A glycine in a loop just past the end of a helix is the landmark of this site: it has no side chain, and the binder gathers several residues against its backbone. The target is a catechol 2,3-dioxygenase-like lactoylglutathione lyase family enzyme from Cytophagales, and the binder is a nanobody (VHH).

Target sequence: MKHLIFILMMGYGLFATAQDFQPKAKIDHLAIVVDDLQRSTSFYEDVFGLTEITNQTQNPDIRWYQFADGVELHIIKRSKEGIRVKKDLHLAVAINNLDAFMKMLDEKGVAYENWPGKPAQSNTRPDGIRQVYLQDPDGYWIEVNDADRF

Starting nanobody: QVQLVESGGGMVQPGGSLRLSCAASGFTFSRYNMAWVRRAPGKGPEWVSTIIWTGSKTYYADSVKGRFTISRDNAKNTLYLQMNSLKPEDTALYYCARAPYYFEKHPLLFIDYWGQGTQVTVSS

In silico complex, binder last:
Amino acid sequence: MKHLIFILMMGYGLFATAQDFQPKAKIDHLAIVVDDLQRSTSFYEDVFGLTEITNQTQNPDIRWYQFADGVELHIIKRSKEGIRVKKDLHLAVAINNLDAFMKMLDEKGVAYENWPGKPAQSNTRPDGIRQVYLQDPDGYWIEVNDADRF
Amino acid sequence: QVQLVESGGGMVQPGGSLRLSCAASGFTFSRYNMAWVRRAPGKGPEWVSTIIWTGSKTYYADSVKGRFTISRDNAKNTLYLQMNSLKPEDTALYYCARAPYYFEKHPLLFIDYWGQGTQVTVSS
Repeated sequence: MKHLIFILMMGYGLFATAQDFQPKAKIDHLAIVVDDLQRSTSFYEDVFGLTEITNQTQNPDIRWYQFADGVELHIIKRSKEGIRVKKDLHLAVAINNLDAFMKMLDEKGVAYENWPGKPAQSNTRPDGIRQVYLQDPDGYWIEVNDADRF
Repeated sequence: QVQLVESGGGMVQPGGSLRLSCAASGFTFSRYNMAWVRRAPGKGPEWVSTIIWTGSKTYYADSVKGRFTISRDNAKNTLYLQMNSLKPEDTALYYCARAPYYFEKHPLLFIDYWGQGTQVTVSS
């Protein structure tokens, strides 16, 4: 009698939970591994206008930055062994004025290209958004585009 | 595998001229900014000049403006420095250097490869 009631009550509990979860995700941060903190922090401040924020880890080999929308970039000094850099894998950022940004890149000598690899050119994506591609001090690829985020 | 080989140094009297060359190999020269850096006896490196990878912009240290001209030939993978009106304080070992971008606040910060240097001596 007591074991039969126990089995029935456990059986009802198992069906209630699996159907209700719908994952919702937002980007929290990007982390990059770099050879030199001063080079990487200077680059992201100077080229992208990122703002340094409090590093919650308190590790001196880690610096935290944020984009205009509050999404974070974590810059970590450590070995890059095993990291392969390819253009197909890139961060994409929207910029508030792509033509002005490209002029700034020309003045600073930051090399950029379009998706096919033609230097100092942009291209238009099938959705009508213009883009350029550049690399940071560690060779990581960044798409910079004029998507309407401002 | 990156190689930067300077040439054209030598002795010259004050007011004289020299032209330095730097032959580059082992990388896509046309995609990099190039710089000249000098090291005077007993001193640390001093940035002299930078030329943007397209050749469209040039930047100079105040000490050399109007006297030195940086140039490049992307078809020949060669960087140049024309030095006119040379002064004794220009005496230094001159290095060809590669950088991915020009950072005005600290022009040396992004230099990732250096040549062996070529000696320039300005003396009577």

All structures and binding effects here are calculated, and it would take experiments to confirm them. Residues are numbered sequentially along each chain, without an antibody numbering scheme.

The nanobody starts with all three binding loops engaged. Asn33 of CDR1 and Ile52 and Trp53 of CDR2 surround that glycine, target Gly109, while CDR3 reaches across to the helix bearing target Arg39, Phe43 and Asp46. Each candidate makes one or more swaps in the working design, the best nanobody so far, and is compared with it.

## Candidate 1: position 109

What does Leu109→Arg in the nanobody's CDR3 do? Computed binding goes down. Leucine rests against target Gln38 and Arg39, and its backbone hydrogen-bonds to Arg39. Arginine keeps Gln38 and bonds to target Ser42, but loses Arg39, perhaps through charge repulsion. Binder Phe103, Phe110 and Ile111 each lose a contact too.

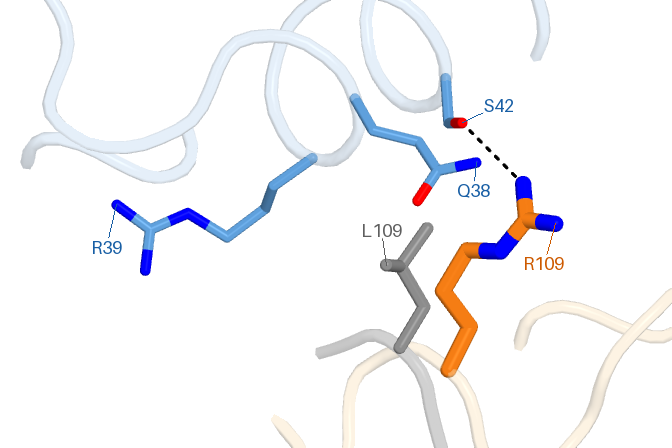
Leu109→Arg near target Gln38, Arg39 and Ser42, with the old side chain gray, the new one orange and target residues blue. Throughout, dashed lines are the polar contacts of just the one model drawn; the description keeps to bonds found in a majority of the models.

## Candidate 2: position 109

How does a small side chain fare, with Leu109→Ala? It ranks lower. Alanine makes no lasting target contact, and the backbone of binder Ile111 loses its hydrogen bond to target Arg39. Both swaps here suggest that leucine's uncharged bulk helps seat this stretch of CDR3.

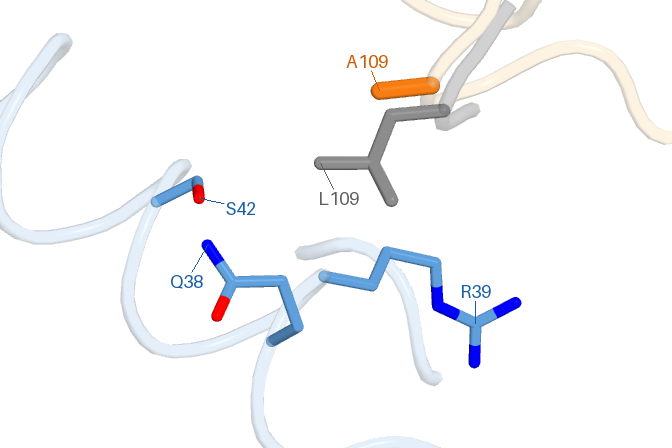
Leu109→Ala beside target Gln38, Arg39 and Ser42.

## Candidate 3: position 102

What follows from removing a CDR3 hydroxyl with Tyr102→Phe? The swap is predicted to weaken binding. Tyrosine makes a backbone-to-backbone hydrogen bond with target Lys108, whereas phenylalanine only grazes that residue. The hydroxyl is no part of that bond, so its influence may be indirect, through the loop's position.

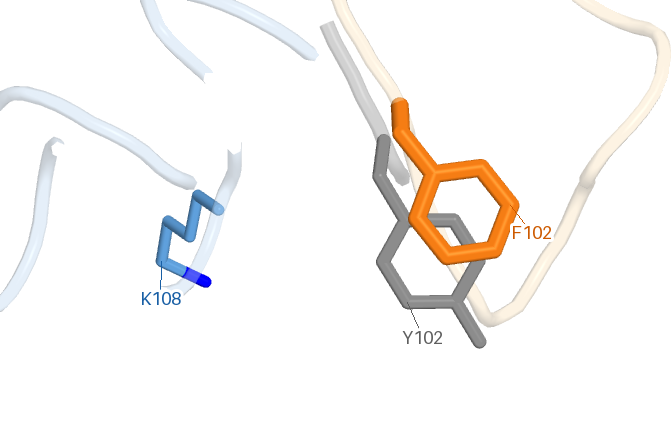
Tyr102→Phe beside target Lys108.

## Candidate 4: position 110

How does CDR3 respond to Phe110→Glu? Computed binding drops sharply. The phenylalanine ring lies against target Arg39, Phe43 and Pro137. With glutamate the nanobody cannot be placed reliably, so its new contacts are unknown. An acid might seem a partner for Arg39, but burying charge on this largely nonpolar patch is probably costly.

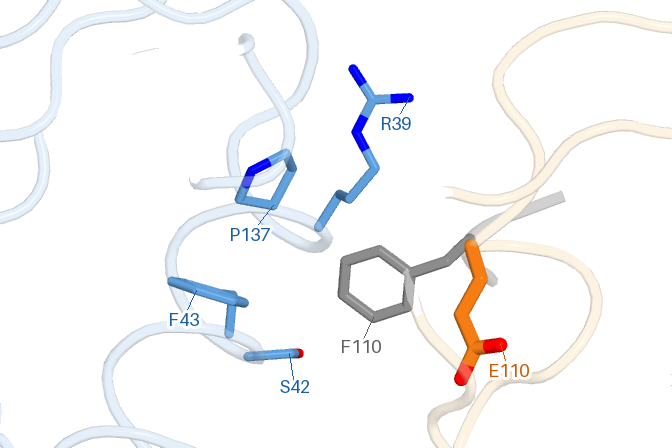
Phe110→Glu with target Arg39, Ser42, Phe43 and Pro137.

## Candidate 5: position 31

What is the effect of Arg31→Leu in CDR1? It is predicted to destabilize the complex. Arginine forms a salt bridge with target Glu113 and a hydrogen bond to the backbone of target Gly117. Leucine's side chain can make neither and finds no steady partner. Binder Trp53 also loses some packing, and binder Leu109 its bond to target Arg39.

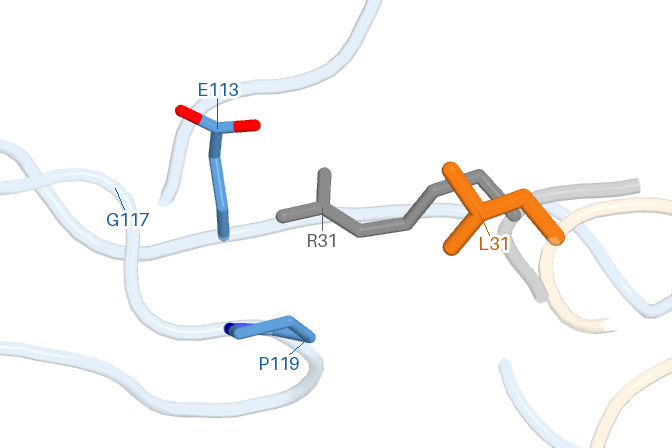
Arg31→Leu near target Glu113, Gly117 and Pro119.

## Candidate 6: positions 31, 53 and 109

What happens when all three loops change, with Arg31→Ser/Trp53→Tyr/Leu109→Ala? The calculation strongly disfavors the set, and no dependable bound structure emerges. Each swap shrinks a contacting side chain, including the broad tryptophan ring that covers target Gly109, Ala111, Pro119 and Ala120. Leu109→Ala already ranks lower alone, but the shares of the other two cannot be separated.

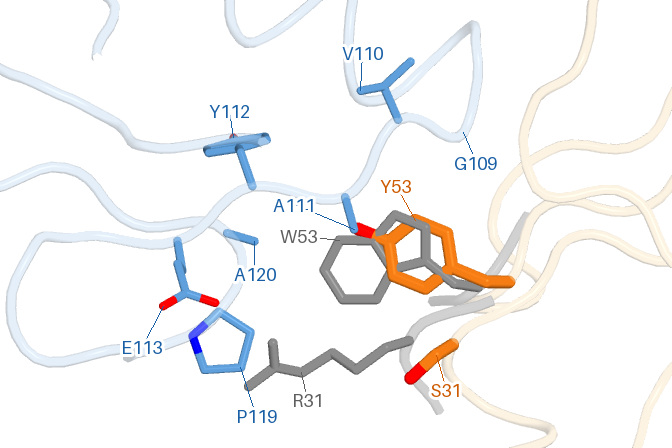
Trp53→Tyr and Arg31→Ser with target Gly109 through Glu113, Pro119 and Ala120.

## Candidate 7: position 103

Where does Phe103→Pro in CDR3 rank? Lower than the working design. Phenylalanine lies on target Ser42 and Asp46, one helical turn apart, while proline hardly reaches Asp46. A salt bridge appears between binder Lys57 and target Glu107, but apparently does not make up for the missing aromatic ring.

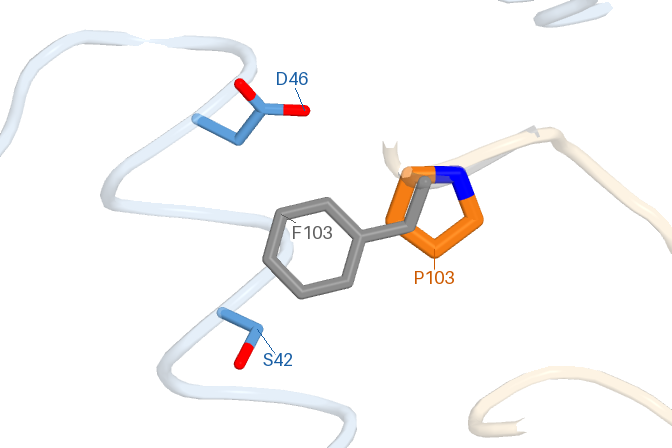
Phe103→Pro beside target Ser42 and Asp46.

## Candidate 8: position 103

And what of Phe103→Thr? Computed binding goes down. Threonine also trades the packing on target Ser42 and Asp46 for a faint touch on Asp46. Since it lacks proline's backbone constraint, lost coverage of the helix is the simplest explanation for both results.

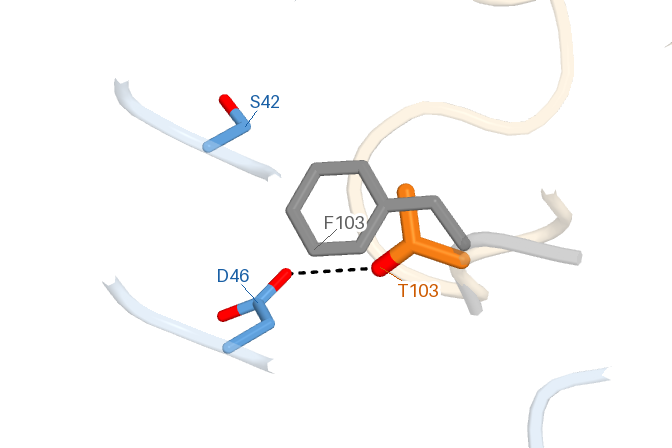
Phe103→Thr beside target Ser42 and Asp46.

## Candidate 9: position 57

Does the kind of positive charge matter in CDR2, with Lys57→Arg? The swap is predicted to strengthen binding and joins the working design. Lysine only brushes target Asp106 and Glu107, whereas arginine lies against Glu107 and forms a salt bridge with it. Its longer reach and broad charged tip probably suit that acid. The gain comes although binder Trp53 loses target Ala111 and binder Ile111 loses its bond to target Arg39.

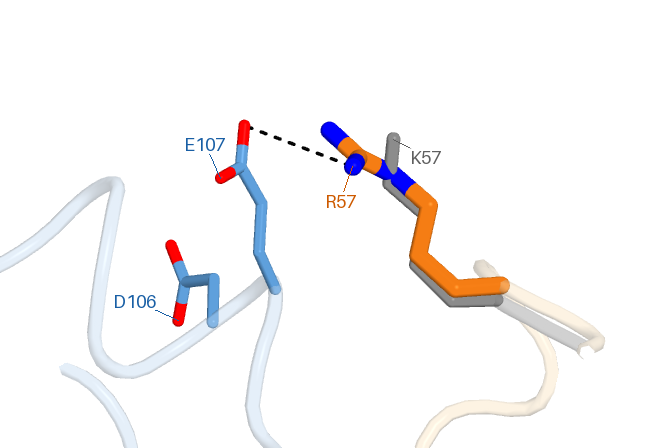
Lys57→Arg near target Asp106 and Glu107.

## Candidate 10: positions 33, 100 and 103

How does Asn33→Asp/Pro100→Ser/Phe103→Ser compare? It ranks far lower. Aspartate still touches target Gly109 but loses the hydrogen bond to its backbone, plausibly because it lacks asparagine's donor group. Binder Ser100 stays as marginal as the proline, and Ser103 gives up the packing on target Ser42 and Asp46. Either loss could contribute, and neither is isolated here.

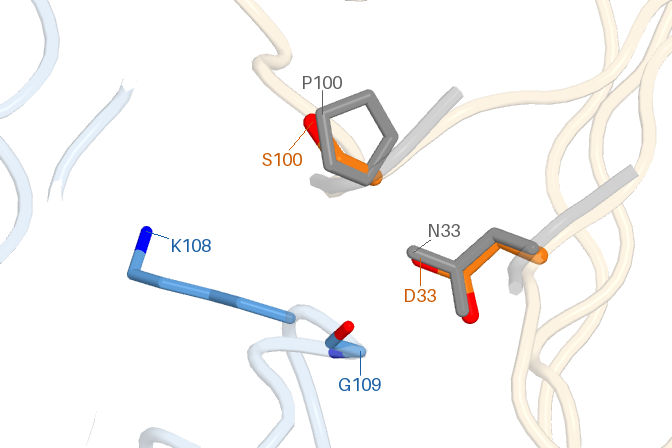
Asn33→Asp and Pro100→Ser near target Lys108 and Gly109.

## Candidate 11: positions 100, 102 and 104

What comes of Pro100→Leu/Tyr102→Phe/Glu104→Lys, all in CDR3? Computed binding goes up, and all three swaps carry forward. Proline skims target Gly109 and Val110, and leucine skims Arg39 and Gly109. Phenylalanine keeps the backbone bond to target Lys108 but not the packing that tyrosine has there by now. Neither residue at binder position 104 holds a target contact.

These contacts do not explain the gain. Tyr102→Phe ranks lower alone in the starting design, so its effect may depend on context or be outweighed by its companions.

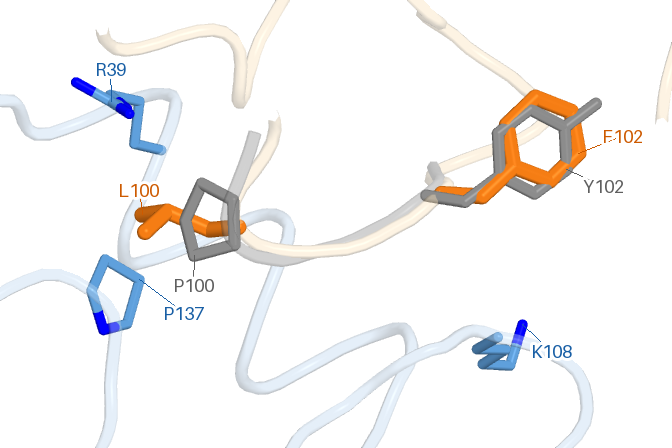
Tyr102→Phe and Pro100→Leu with target Arg39, Lys108 and Pro137.

## Candidate 12: position 52

How is Ile52→His received in CDR2? It is disfavored by the calculation. Isoleucine sits against target Gly109, and histidine exchanges that contact for a hydrogen bond to the backbone of target Asp106. A close fit at the glycine seems to be worth more than the new bond.

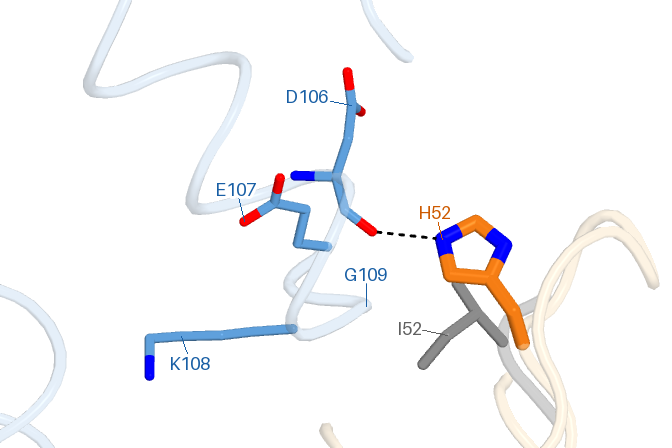
Ile52→His beside target Asp106, Glu107, Lys108 and Gly109.

## Candidate 13: position 52

What about Ile52→Thr? It is predicted to stabilize the complex and enters the working design. Threonine, branched like isoleucine but smaller, stays against target Gly109. Binder Arg31 regains its original links to target Glu113 and Gly117, and binder Trp53 recovers target Ala111, although binder Arg57 loses its salt bridge. The smaller side chain may let the neighboring residues settle closer.

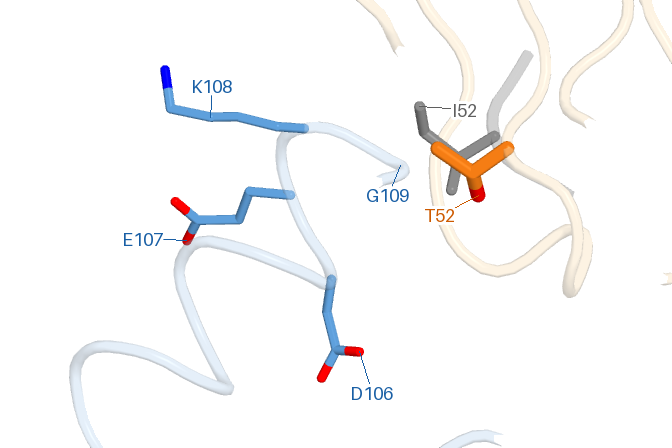
Ile52→Thr beside target Asp106, Glu107, Lys108 and Gly109.

## Candidate 14: positions 100, 101 and 103

What does Leu100→Met/Tyr101→Thr/Phe103→Arg do in CDR3? Computed binding falls steeply. Methionine keeps the contact that leucine now makes with target Pro137. Tyrosine nestles among target Phe43, Val47, Lys108 and Val110 and hydrogen-bonds to Asp46, while threonine offers only a bond to the Lys108 backbone. Arginine bonds to target Ser42 and forms salt bridges with Glu45 and Asp46.

Elsewhere, binder Trp53 gains target Val110 and binder Phe110 loses target Pro137. The new polar links may fail to repay the lost aromatic packing, though no single swap can be blamed.

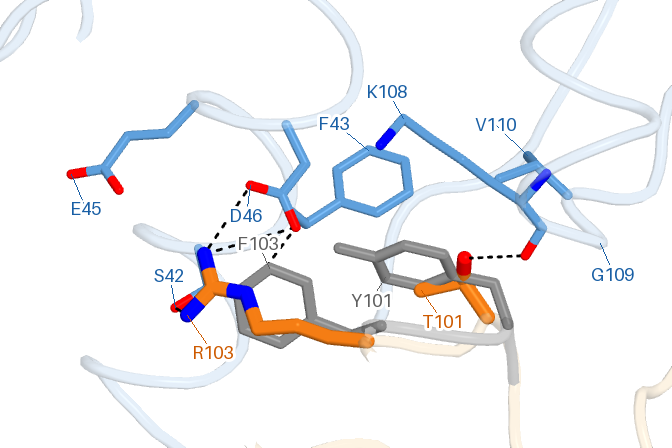
Tyr101→Thr and Phe103→Arg with target Ser42, Phe43, Glu45, Asp46 and Lys108 through Val110.

## Candidate 15: position 33

How does Asn33→His in CDR1 turn out? It is predicted to weaken binding greatly. Asparagine both touches target Gly109 and hydrogen-bonds to its backbone. The histidine complex is too uncertain to read contacts from, but the ring may simply be too bulky for so close an approach.

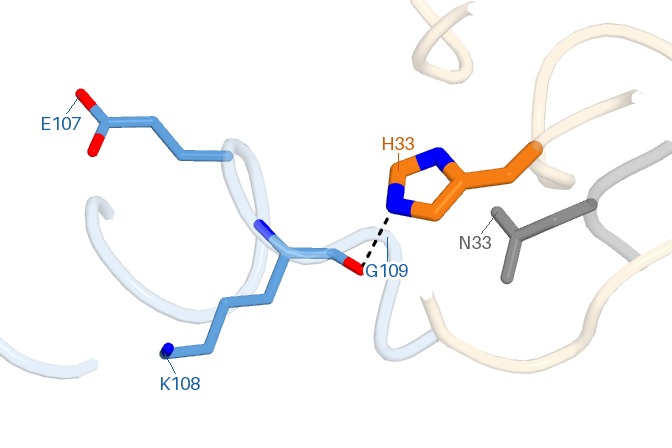
Asn33→His near target Glu107, Lys108 and Gly109.

## Candidate 16: position 103

What does Phe103→Pro do in the present working design? It again ranks lower. Packing on target Ser42 and Asp46 dwindles to a graze of Asp46, and binder Leu109 and Ile111 lose their backbone bonds to target Arg39. The preference for phenylalanine over proline thus holds in both backgrounds.

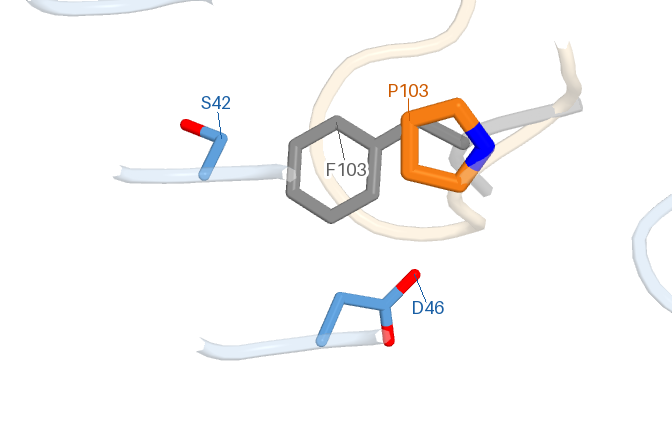
Phe103→Pro with target Ser42 and Asp46.

## Candidate 17: position 103

Where does Phe103→His land? Computed binding is about unchanged, and the working design keeps phenylalanine. Histidine preserves the packing on target Ser42 and Asp46, although binder Leu109 and Ile111 lose their bonds to target Arg39. Proline loses those same bonds, which points to a flat ring on the helix as the difference.

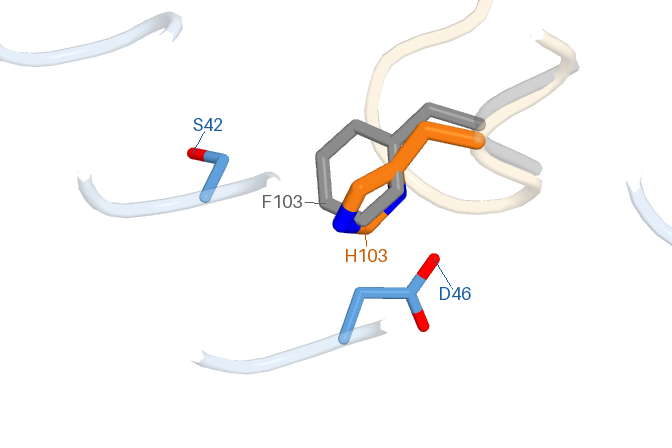
Phe103→His with target Ser42 and Asp46.

## The resulting design

The best design overall is candidate 13, which carries Ile52→Thr/Lys57→Arg/Pro100→Leu/Tyr102→Phe/Glu104→Lys. It ranks far higher than the start, and its interface is predicted with confidence.

Final nanobody: QVQLVESGGGMVQPGGSLRLSCAASGFTFSRYNMAWVRRAPGKGPEWVSTITWTGSRTYYADSVKGRFTISRDNAKNTLYLQMNSLKPEDTALYYCARALYFFKKHPLLFIDYWGQGTQVTVSS

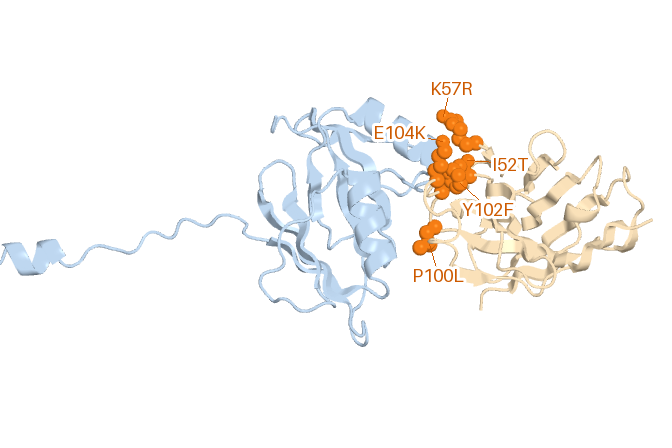
The final complex, with the target pale blue, the binder pale orange and side chains that differ from the start as orange spheres.

## What this target wants

Along the target helix from Gln38 to Val47, the predictions favor large aromatic or nonpolar CDR3 side chains: leucine at 109, phenylalanine at 110, and a flat ring, phenylalanine or histidine, at 103. Binder Tyr101 spans both parts of the site and looks worth keeping, though it is never changed alone.

Around target Gly109, they favor a compact fit, with binder Asn33 bonding to the backbone, a small threonine at 52 and Trp53 spread over the adjoining loop. Arginines at binder positions 31 and 57 suit target Glu113 and Glu107, respectively. Binder Leu100, Phe102 and Lys104 are supported only as a group.

The calculation argues against histidine at binder 33 or 52, leucine at 31, arginine at 109, glutamate at 110, and small side chains at 103 or 109. On this surface, a new hydrogen bond or salt bridge is not expected to help when it costs established packing.